Side-chain substitutions in a minibinder against a bacterial DUF3310 domain-containing protein

The target is a bacterial DUF3310 domain-containing protein, or possibly one domain of it: MLDAINPNHYKSGDMQCIDSIKASMSEEAYRGYLKGSAQKYLWRYEDKHENQSEDLKKAEWFLKKLIEEVNNAGVS

The starting design is a minibinder of 70 residues: SMREEAYKKMMEAYEAVKKNPNRENWEEFTGAAAVYLIYLDDDEEDIKMMREVVKINLKYKEKVEALEAQ

Modelled complex:
């Protein structure tokens, strides 16, 4: 399967739904969701989670999405 | 818990937007929903809840936009 090689195949449900989440929200709510989700994964990796780097990679993913939103909105 | 509090706030905003689907109430709902979605995890029930919240958000976004276009 092509998806077996792609890291996105193992994304959480919120990552898989991200386009729908964005479409459903105001810009401010969506940016807040991205920021809060990145914060969640940065805090969570310390909780003795066996796969700490996976939570850090999730935090990175949400932060990259937030950078995209800031660049698209022209607020930089 | 913060998850339970976020759910409660979202449900209060949902009742408001159901009664009066205007821009203000929808923005309050989508903001509260965004907070609640942060607390959801990867399990099957949380993914199902996330999809329901998104569906509700879209429904009222479209309803408000239609009313504003009149």
């Amino acid at each position: 399967m092509l998806d077996a090689i792609n890291p996105n195949h193992y994304k959480s449900g919120d990552m898989q739904c991200i386009d729908s989440i964005k479409a459903s929200m105001s810009e401010e709510a969506y940016r807040g969701y991205l920021k809060g989700s990145a914060q969640k994964y940065l805090w969570r990796y310390e909780d003795k989670h066996e796969n700490q780097s996976e939570d850090l990679k999730k935090a990175e993913w949400f932060l990259k999405k937030l950078i995209e939103e800031v660049n698209n909105a022209g607020v930089s | 818990s913060m998850r339970e509090e976020a759910y409660k706030k979202m449900m209060e905003a949902y009742e408001a937007v159901k009664k009066n689907p205007n821009r203000e109430n929808w923005e309050e709902f989508t903001g509260a929903a965004a907070v609640y979605l942060i607390y959801l995890d990867d399990d099957e029930e949380d993914i199902k809840m996330m999809r329901e919240v998104v569906k509700i958000n879209l429904k009222y976004k479209e309803k408000v936009e239609a009313l504003e276009a009149q």

The site is mostly helical. Target residues C17, I21, M25, A29 and Y33 offer largely nonpolar surface, S20, S24 and S26 offer hydroxyl groups, and D14, K40, R44 and K58 carry charge. The binder's second helix lays W26, A34, L37 and I38 along the target between M25 and K40. In the loop that follows, binder D41 and D42 form salt bridges with target R44 and K58. The third helix, from binder I47 to K61, covers the target between G13 and S24.

All structures and binding effects here are computed rather than measured, and they may be mistaken. Each trial alters the parent sequence, meaning the best design so far, and is compared with it.

Trial 1 makes A34N in the second helix, and predicted affinity decreases. The alanine rests against target M25 and A29. Asparagine keeps M25, reaches Y33 and hydrogen bonds to the backbone of A29, while binder T30 picks up target M25. The added contacts probably fail to repay the cost of fitting a larger, polar group into a snug, nonpolar space. A34 stays.

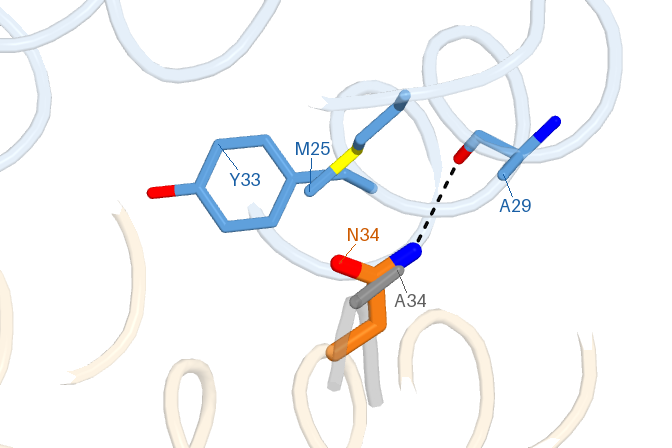
A34N beside target M25, A29 and Y33, with the old side chain gray, the new one orange and the target's residues blue. Throughout, dashed lines are the polar contacts of just the one model drawn; only those that persist from model to model count as bonds in the text.

Trial 2, W26Y, leaves computed binding about the same. Tryptophan lies against the target loop at M25 and S26, whereas tyrosine gives up those contacts and hydrogen bonds to the backbone of target S24. The new bond may roughly balance the lost ring surface. With no advantage, the substitution is not kept.

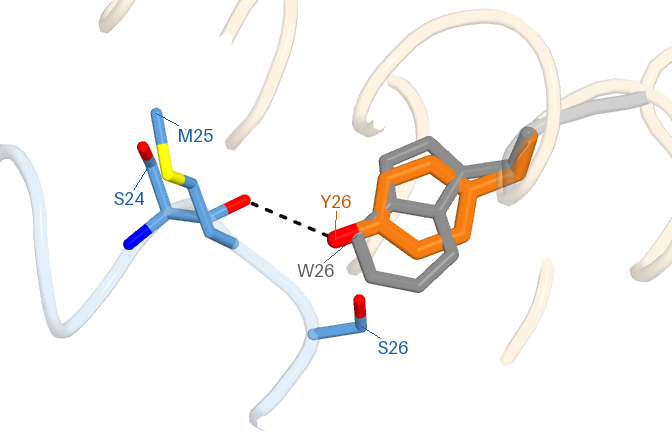
W26Y with target S24, M25 and S26.

Trial 3 puts V54H in the third helix, and the predicted loss is large. Valine sits against target S20 and I21. With histidine, the binder cannot be placed reliably, so there are no new contacts to interpret. One plausible reason is that the ring is too bulky for the space between the helices. The parent sequence keeps V54.

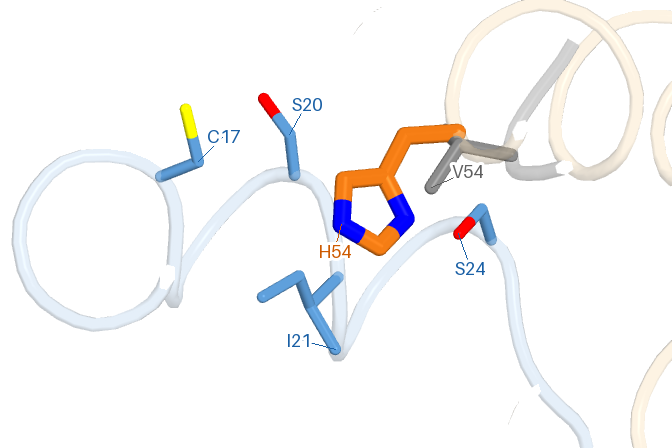
V54H with target C17, S20, I21 and S24.

In trial 4, M50R makes little difference to predicted affinity. Methionine stretches from the third helix across target G13, D14, C17 and I21, while arginine touches only D14. A positive charge near that aspartate might offset the lost nonpolar contact, although no salt bridge appears. Arginine is not carried forward.

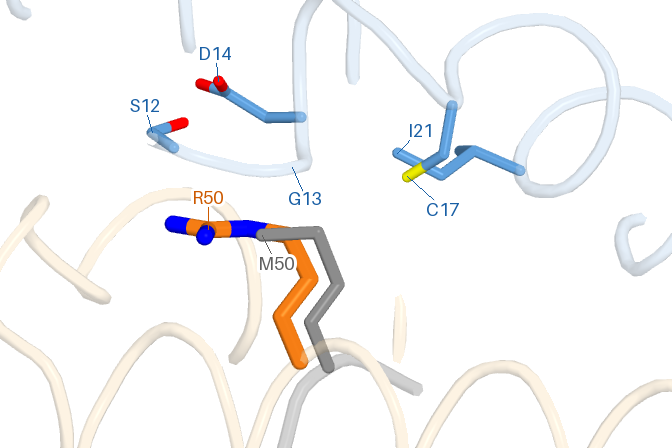
M50R with target G13, D14, C17 and I21.

Trial 5 makes the neighboring substitution R51I, which is predicted to diminish binding greatly. The arginine leans on target C17, and the variant has no dependable bound arrangement. A short, branched side chain may lack the necessary reach, or the charge may matter, but the C17 contact alone does not explain so large an effect. R51 remains.

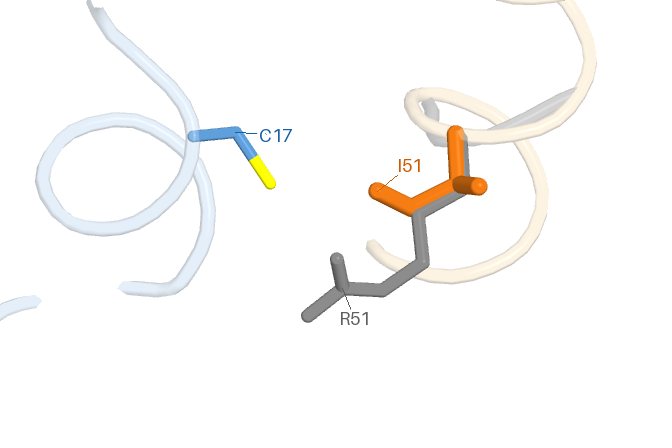
R51I near target C17, with the variant laid onto the earlier design's pose.

Trial 6 combines I38A and N57T, and computed binding goes down. Alanine at 38 retains target G36 and the backbone hydrogen bond to K40, but no longer reaches Y33. Threonine at 57 touches target S24, as asparagine does, and binder M50 slips off target I21. Thinner nonpolar contact could be responsible, though this pair cannot tell us which substitution is at fault. The parent sequence is unchanged.

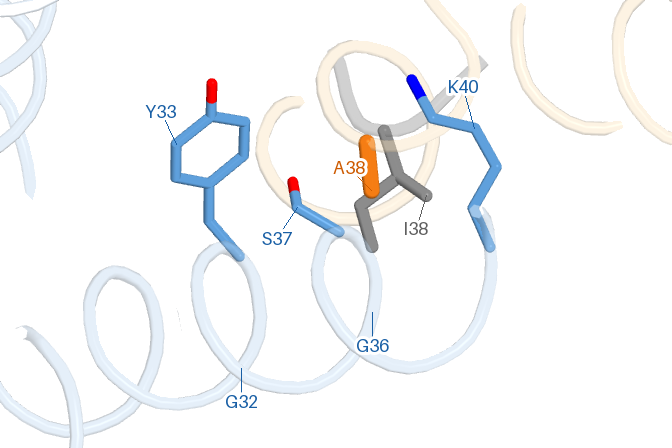
I38A with target Y33, G36 and K40.

Trial 7 introduces G31L in the second helix, and predicted affinity increases. Glycine, having no side chain, only grazes target A29. Leucine settles against both E28 and A29, although binder M50 loses target C17. The gain probably comes from covering more surface, and leucine also favors a helix much more than glycine does. G31L joins the parent sequence.

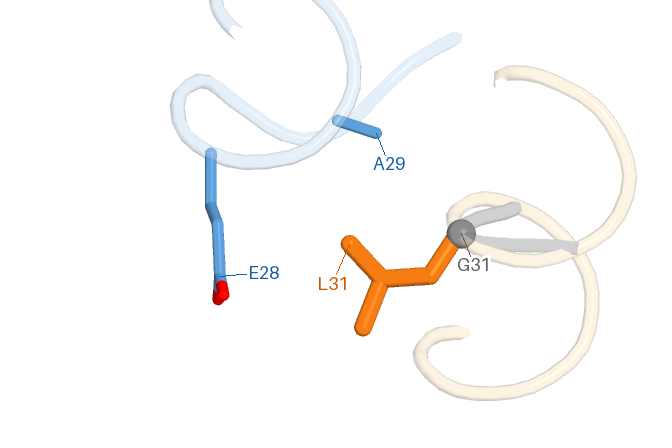
G31L with target E28 and A29.

Trial 8 pairs I38K with L40F, and the result is far less likely to bind, by the model. In the parent sequence, I38 meets target Y33 and G36, and both I38 and the loop residue L40 make backbone hydrogen bonds to target K40. The variant's placement is too uncertain to read. Lysine would bring positive charge onto nonpolar surface near target K40, and phenylalanine could disturb the loop, but the effects cannot be separated. Both are dropped.

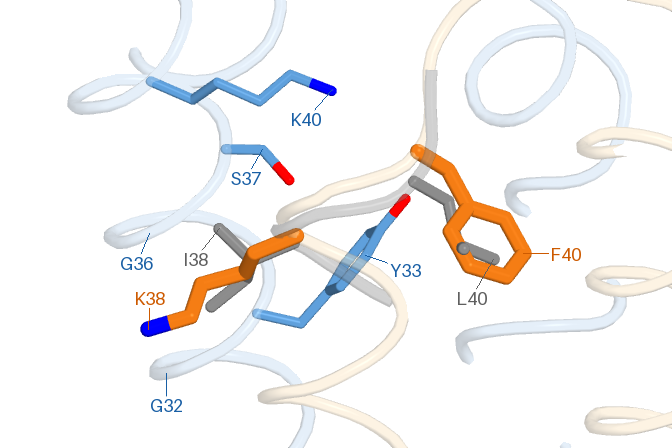
I38K and L40F with target Y33, G36 and K40.

Trial 9, M50L, is predicted to boost binding. Methionine at this stage touches target G13, D14 and I21. Leucine gives up G13, keeps the others and recovers C17. Its compact, less flexible side chain may fit the nonpolar patch at C17 and I21 with a smaller cost in lost motion. L50 is carried forward.

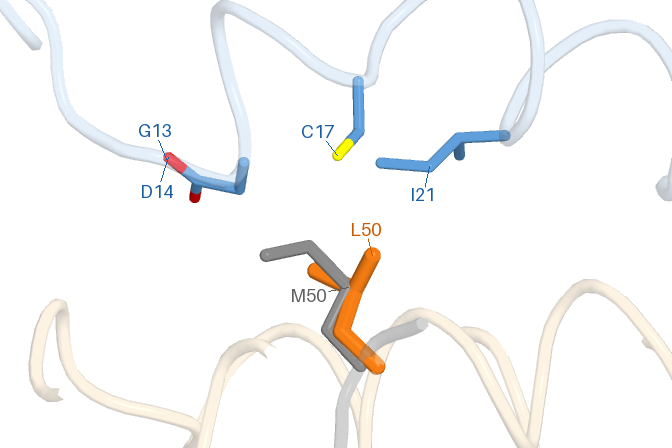
M50L with target G13, D14, C17 and I21.

Trial 10 tries A34L and gives a predicted loss. Leucine keeps target A29 but trades M25 for Y33. Binder T30 gains target M25 and binder R51 gains target C17, yet L31 comes away from target E28 and A29. Since both polar asparagine and nonpolar leucine do worse than alanine, size is the likelier problem, with the extra bulk perhaps shifting the helix. Alanine is retained.

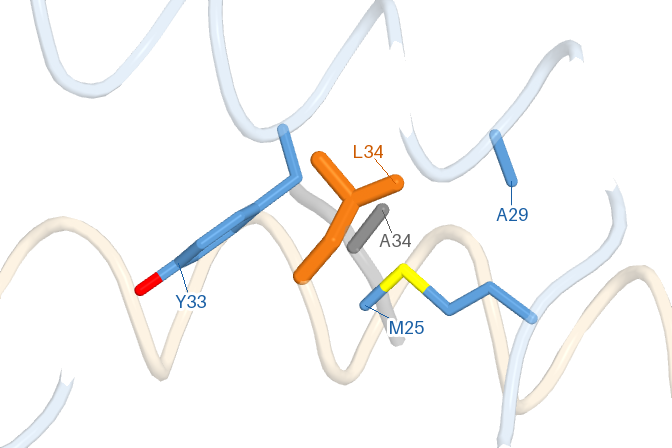
A34L with target M25, A29 and Y33.

Trial 11 makes L31D and L37F together, and computed binding goes down sharply. Aspartate loses leucine's hold on target E28 and A29, merely brushing S26 and A29, and its charge may be repelled by E28. Phenylalanine at 37 keeps target Y33 and adds M25, which binder T30 also reaches. In the third helix, L50 loses target C17 and N57 loses a hydrogen bond to the backbone of target S24. Either substitution could contribute, and neither is kept.

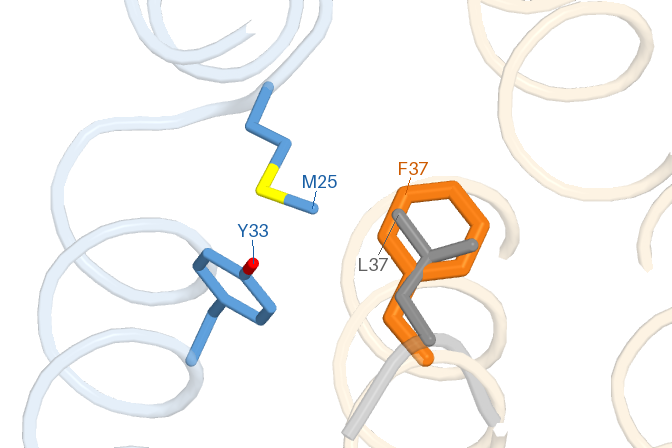
L37F with target M25 and Y33.

With A33S in trial 12, computed binding goes up. Neither alanine nor serine at this second-helix position makes lasting contact with the target. The change appears a turn away, where binder T30 now lies against target M25 and hydrogen bonds to both the backbone and side chain of S26. Binder N57 loses its bond to the backbone of target S24. Serine seems to act indirectly, perhaps by adjusting how the helix sits, and it enters the parent sequence.

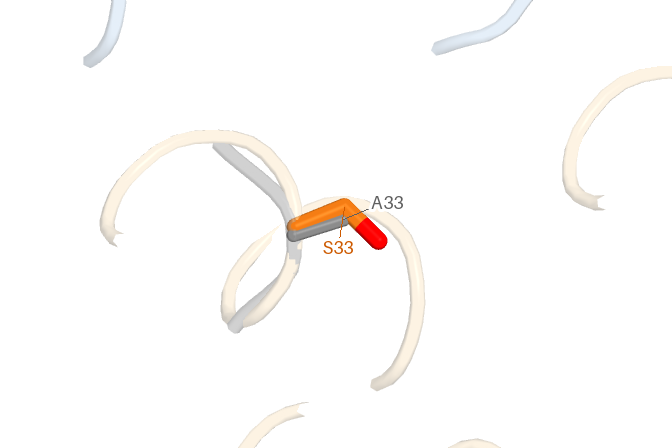
A33S, with no target residue close enough to be drawn.

Trial 13 is T30I, and predicted affinity decreases steeply. Isoleucine touches target M25 and S26, but it has no hydroxyl, and the hydrogen bonds to S26 disappear. Binder W26 also loses target M25 and S26, and binder A34 loses target Y33. This suggests that threonine's polar bonds hold the surrounding stretch of helix against the target. T30 stays.

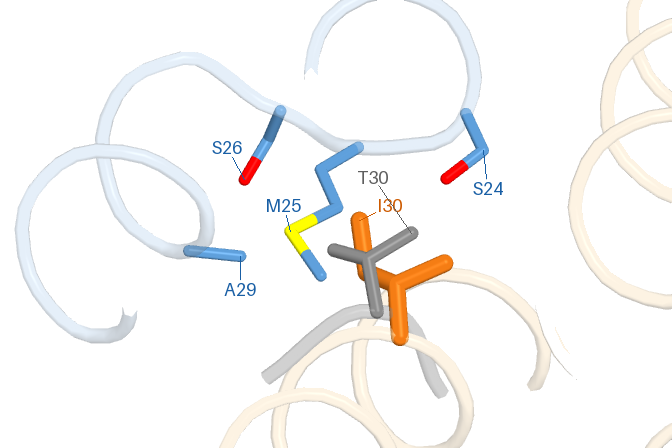
T30I with target S24, M25, S26 and A29.

Trial 14 makes K63I late in the third helix, and predicted binding is essentially unchanged. Neither side chain engages the target consistently, which probably explains why exchanging a charge for a nonpolar group matters so little. The parent sequence keeps its lysine.

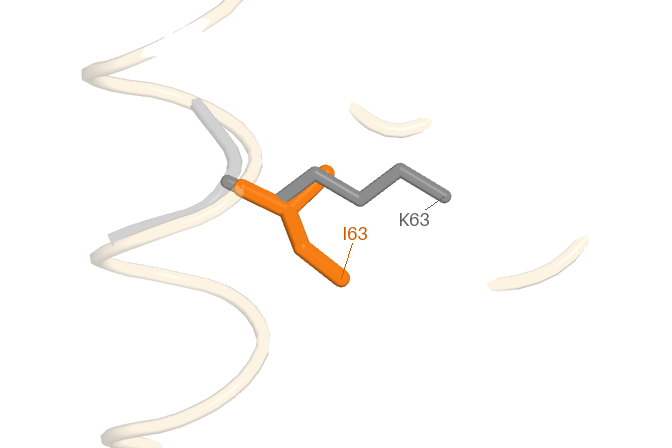
K63I, with no target residue near enough to show.

After A34Q in trial 15, the design is less likely to bind, by the model. Alanine now contacts target M25, A29 and Y33. Glutamine keeps all of these, adds G32 and hydrogen bonds to the backbone of Y33. As with asparagine and leucine, a larger side chain does worse, so close approach of the helix appears to matter more than added contacts. Glutamine is set aside.

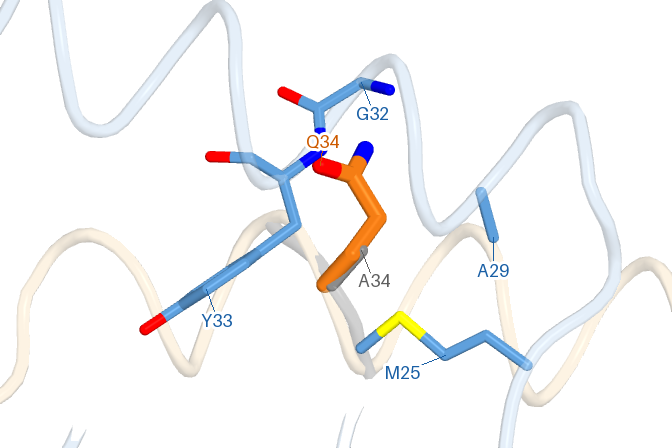
A34Q with target M25, A29, G32 and Y33.

Trial 16 makes N57T on its own, and a large predicted loss follows. Asparagine rests against target S24, and threonine keeps that contact while adding a hydrogen bond to the same serine. The contacts do not explain the outcome. Threonine's branching next to the backbone may suit this part of the helix poorly, but that is conjecture. N57 is retained.

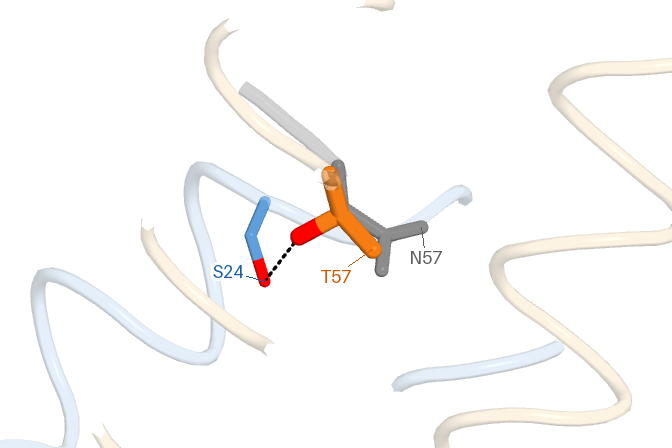
N57T with target S24.

Trial 17 combines I38A with Y39L, for a predicted gain. Alanine keeps target Y33, G36 and the backbone hydrogen bond to K40, though it loses isoleucine's additional contact with that lysine. Leucine at 39 just grazes target K40, where tyrosine has no persistent contact. In the binder loop, D41 regains its salt bridge with target R44, and D42 now touches and hydrogen bonds to target Y41. Smaller side chains at the end of the helix may let the loop settle closer. I38A also belongs to the losing pair of trial 6, and neither substitution is tested alone, so the credit goes to the combination. Both are carried forward.

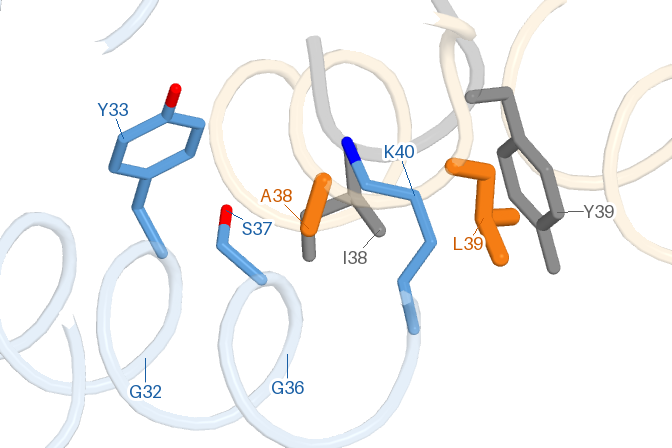
I38A and Y39L with target Y33, G36 and K40.

In trial 18, V54D holds predicted affinity roughly level. Aspartate preserves valine's contacts with target S20 and I21 and adds hydrogen bonds to S20 and S24, while binder L58 loses target A23 and S24. The serines may compensate for partly burying a charge. Set beside V54H, this suggests that the position tolerates polarity better than bulk. Valine stays.

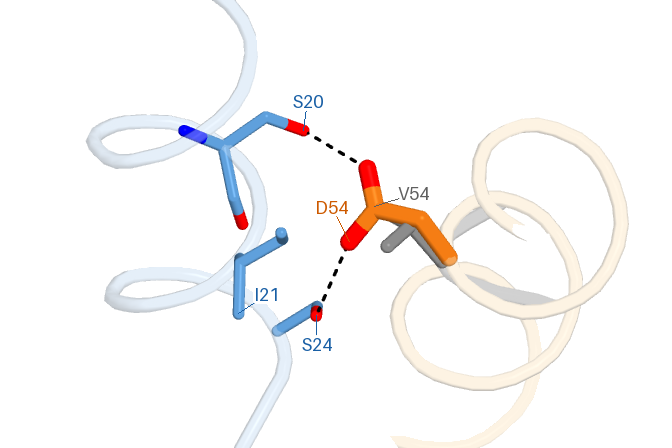
V54D with target S20, I21 and S24.

Trial 19 makes L37F alone, and it is predicted to diminish binding. Phenylalanine keeps leucine's contact with target Y33 and adds M25, but binder A38 loses Y33, and binder I47 and L50 both lose target D14. The ring may wedge the surfaces apart, gaining contact locally at the expense of both helices. L37 remains.

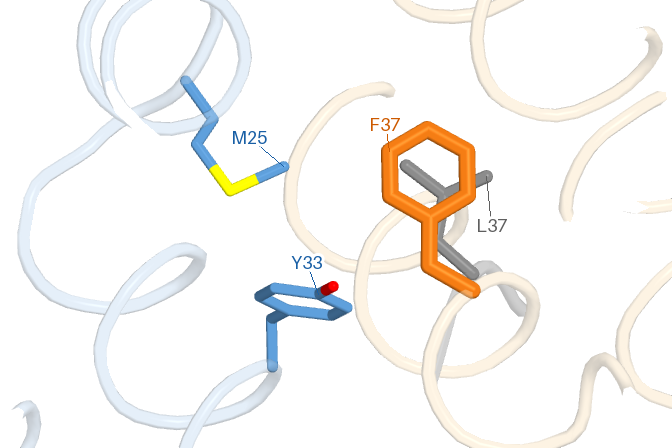
L37F beside target M25 and Y33.

The best design is the one from trial 17, which carries G31L, A33S, I38A, Y39L and M50L: SMREEAYKKMMEAYEAVKKNPNRENWEEFTLASAVYLALLDDDEEDIKMLREVVKINLKYKEKVEALEAQ

Its predicted binding is far better than that of the starting design, and its interface is modelled with confidence.

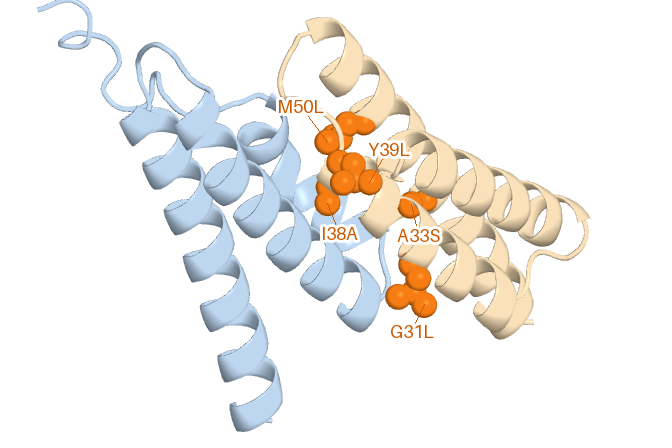
The whole final complex, with the target pale blue, the binder pale orange and the side chains that differ from the start as orange spheres.

The predictions favor a binder with two closely fitted helices joined by an acidic loop. On the second helix, they favor threonine at 30 to hydrogen bond with target S26, leucine at 31 against E28 and A29, a small alanine at 34 among M25, A29 and Y33, and leucine at 37 against Y33. Binder position 26 accepts tryptophan or tyrosine, and serine at 33 seems to help indirectly. Alanine at 38 and leucine at 39 are favored as a pair, with the loop's D41 and D42 engaging target Y41, R44 and K58. On the third helix, the preferred residues are leucine at 50 over target C17 and I21, arginine at 51 beside C17, a compact side chain at 54 against S20 and I21, and asparagine at 57 beside S24.

The predictions argue against added bulk at binder positions 34 and 37, histidine at 54, isoleucine at 30 or 51, and threonine at 57. Aspartate at 31 and lysine at 38 are also suspect, though each is seen only alongside another substitution. On this target, a new contact is worth judging by what it does to the fit of the rest of the interface.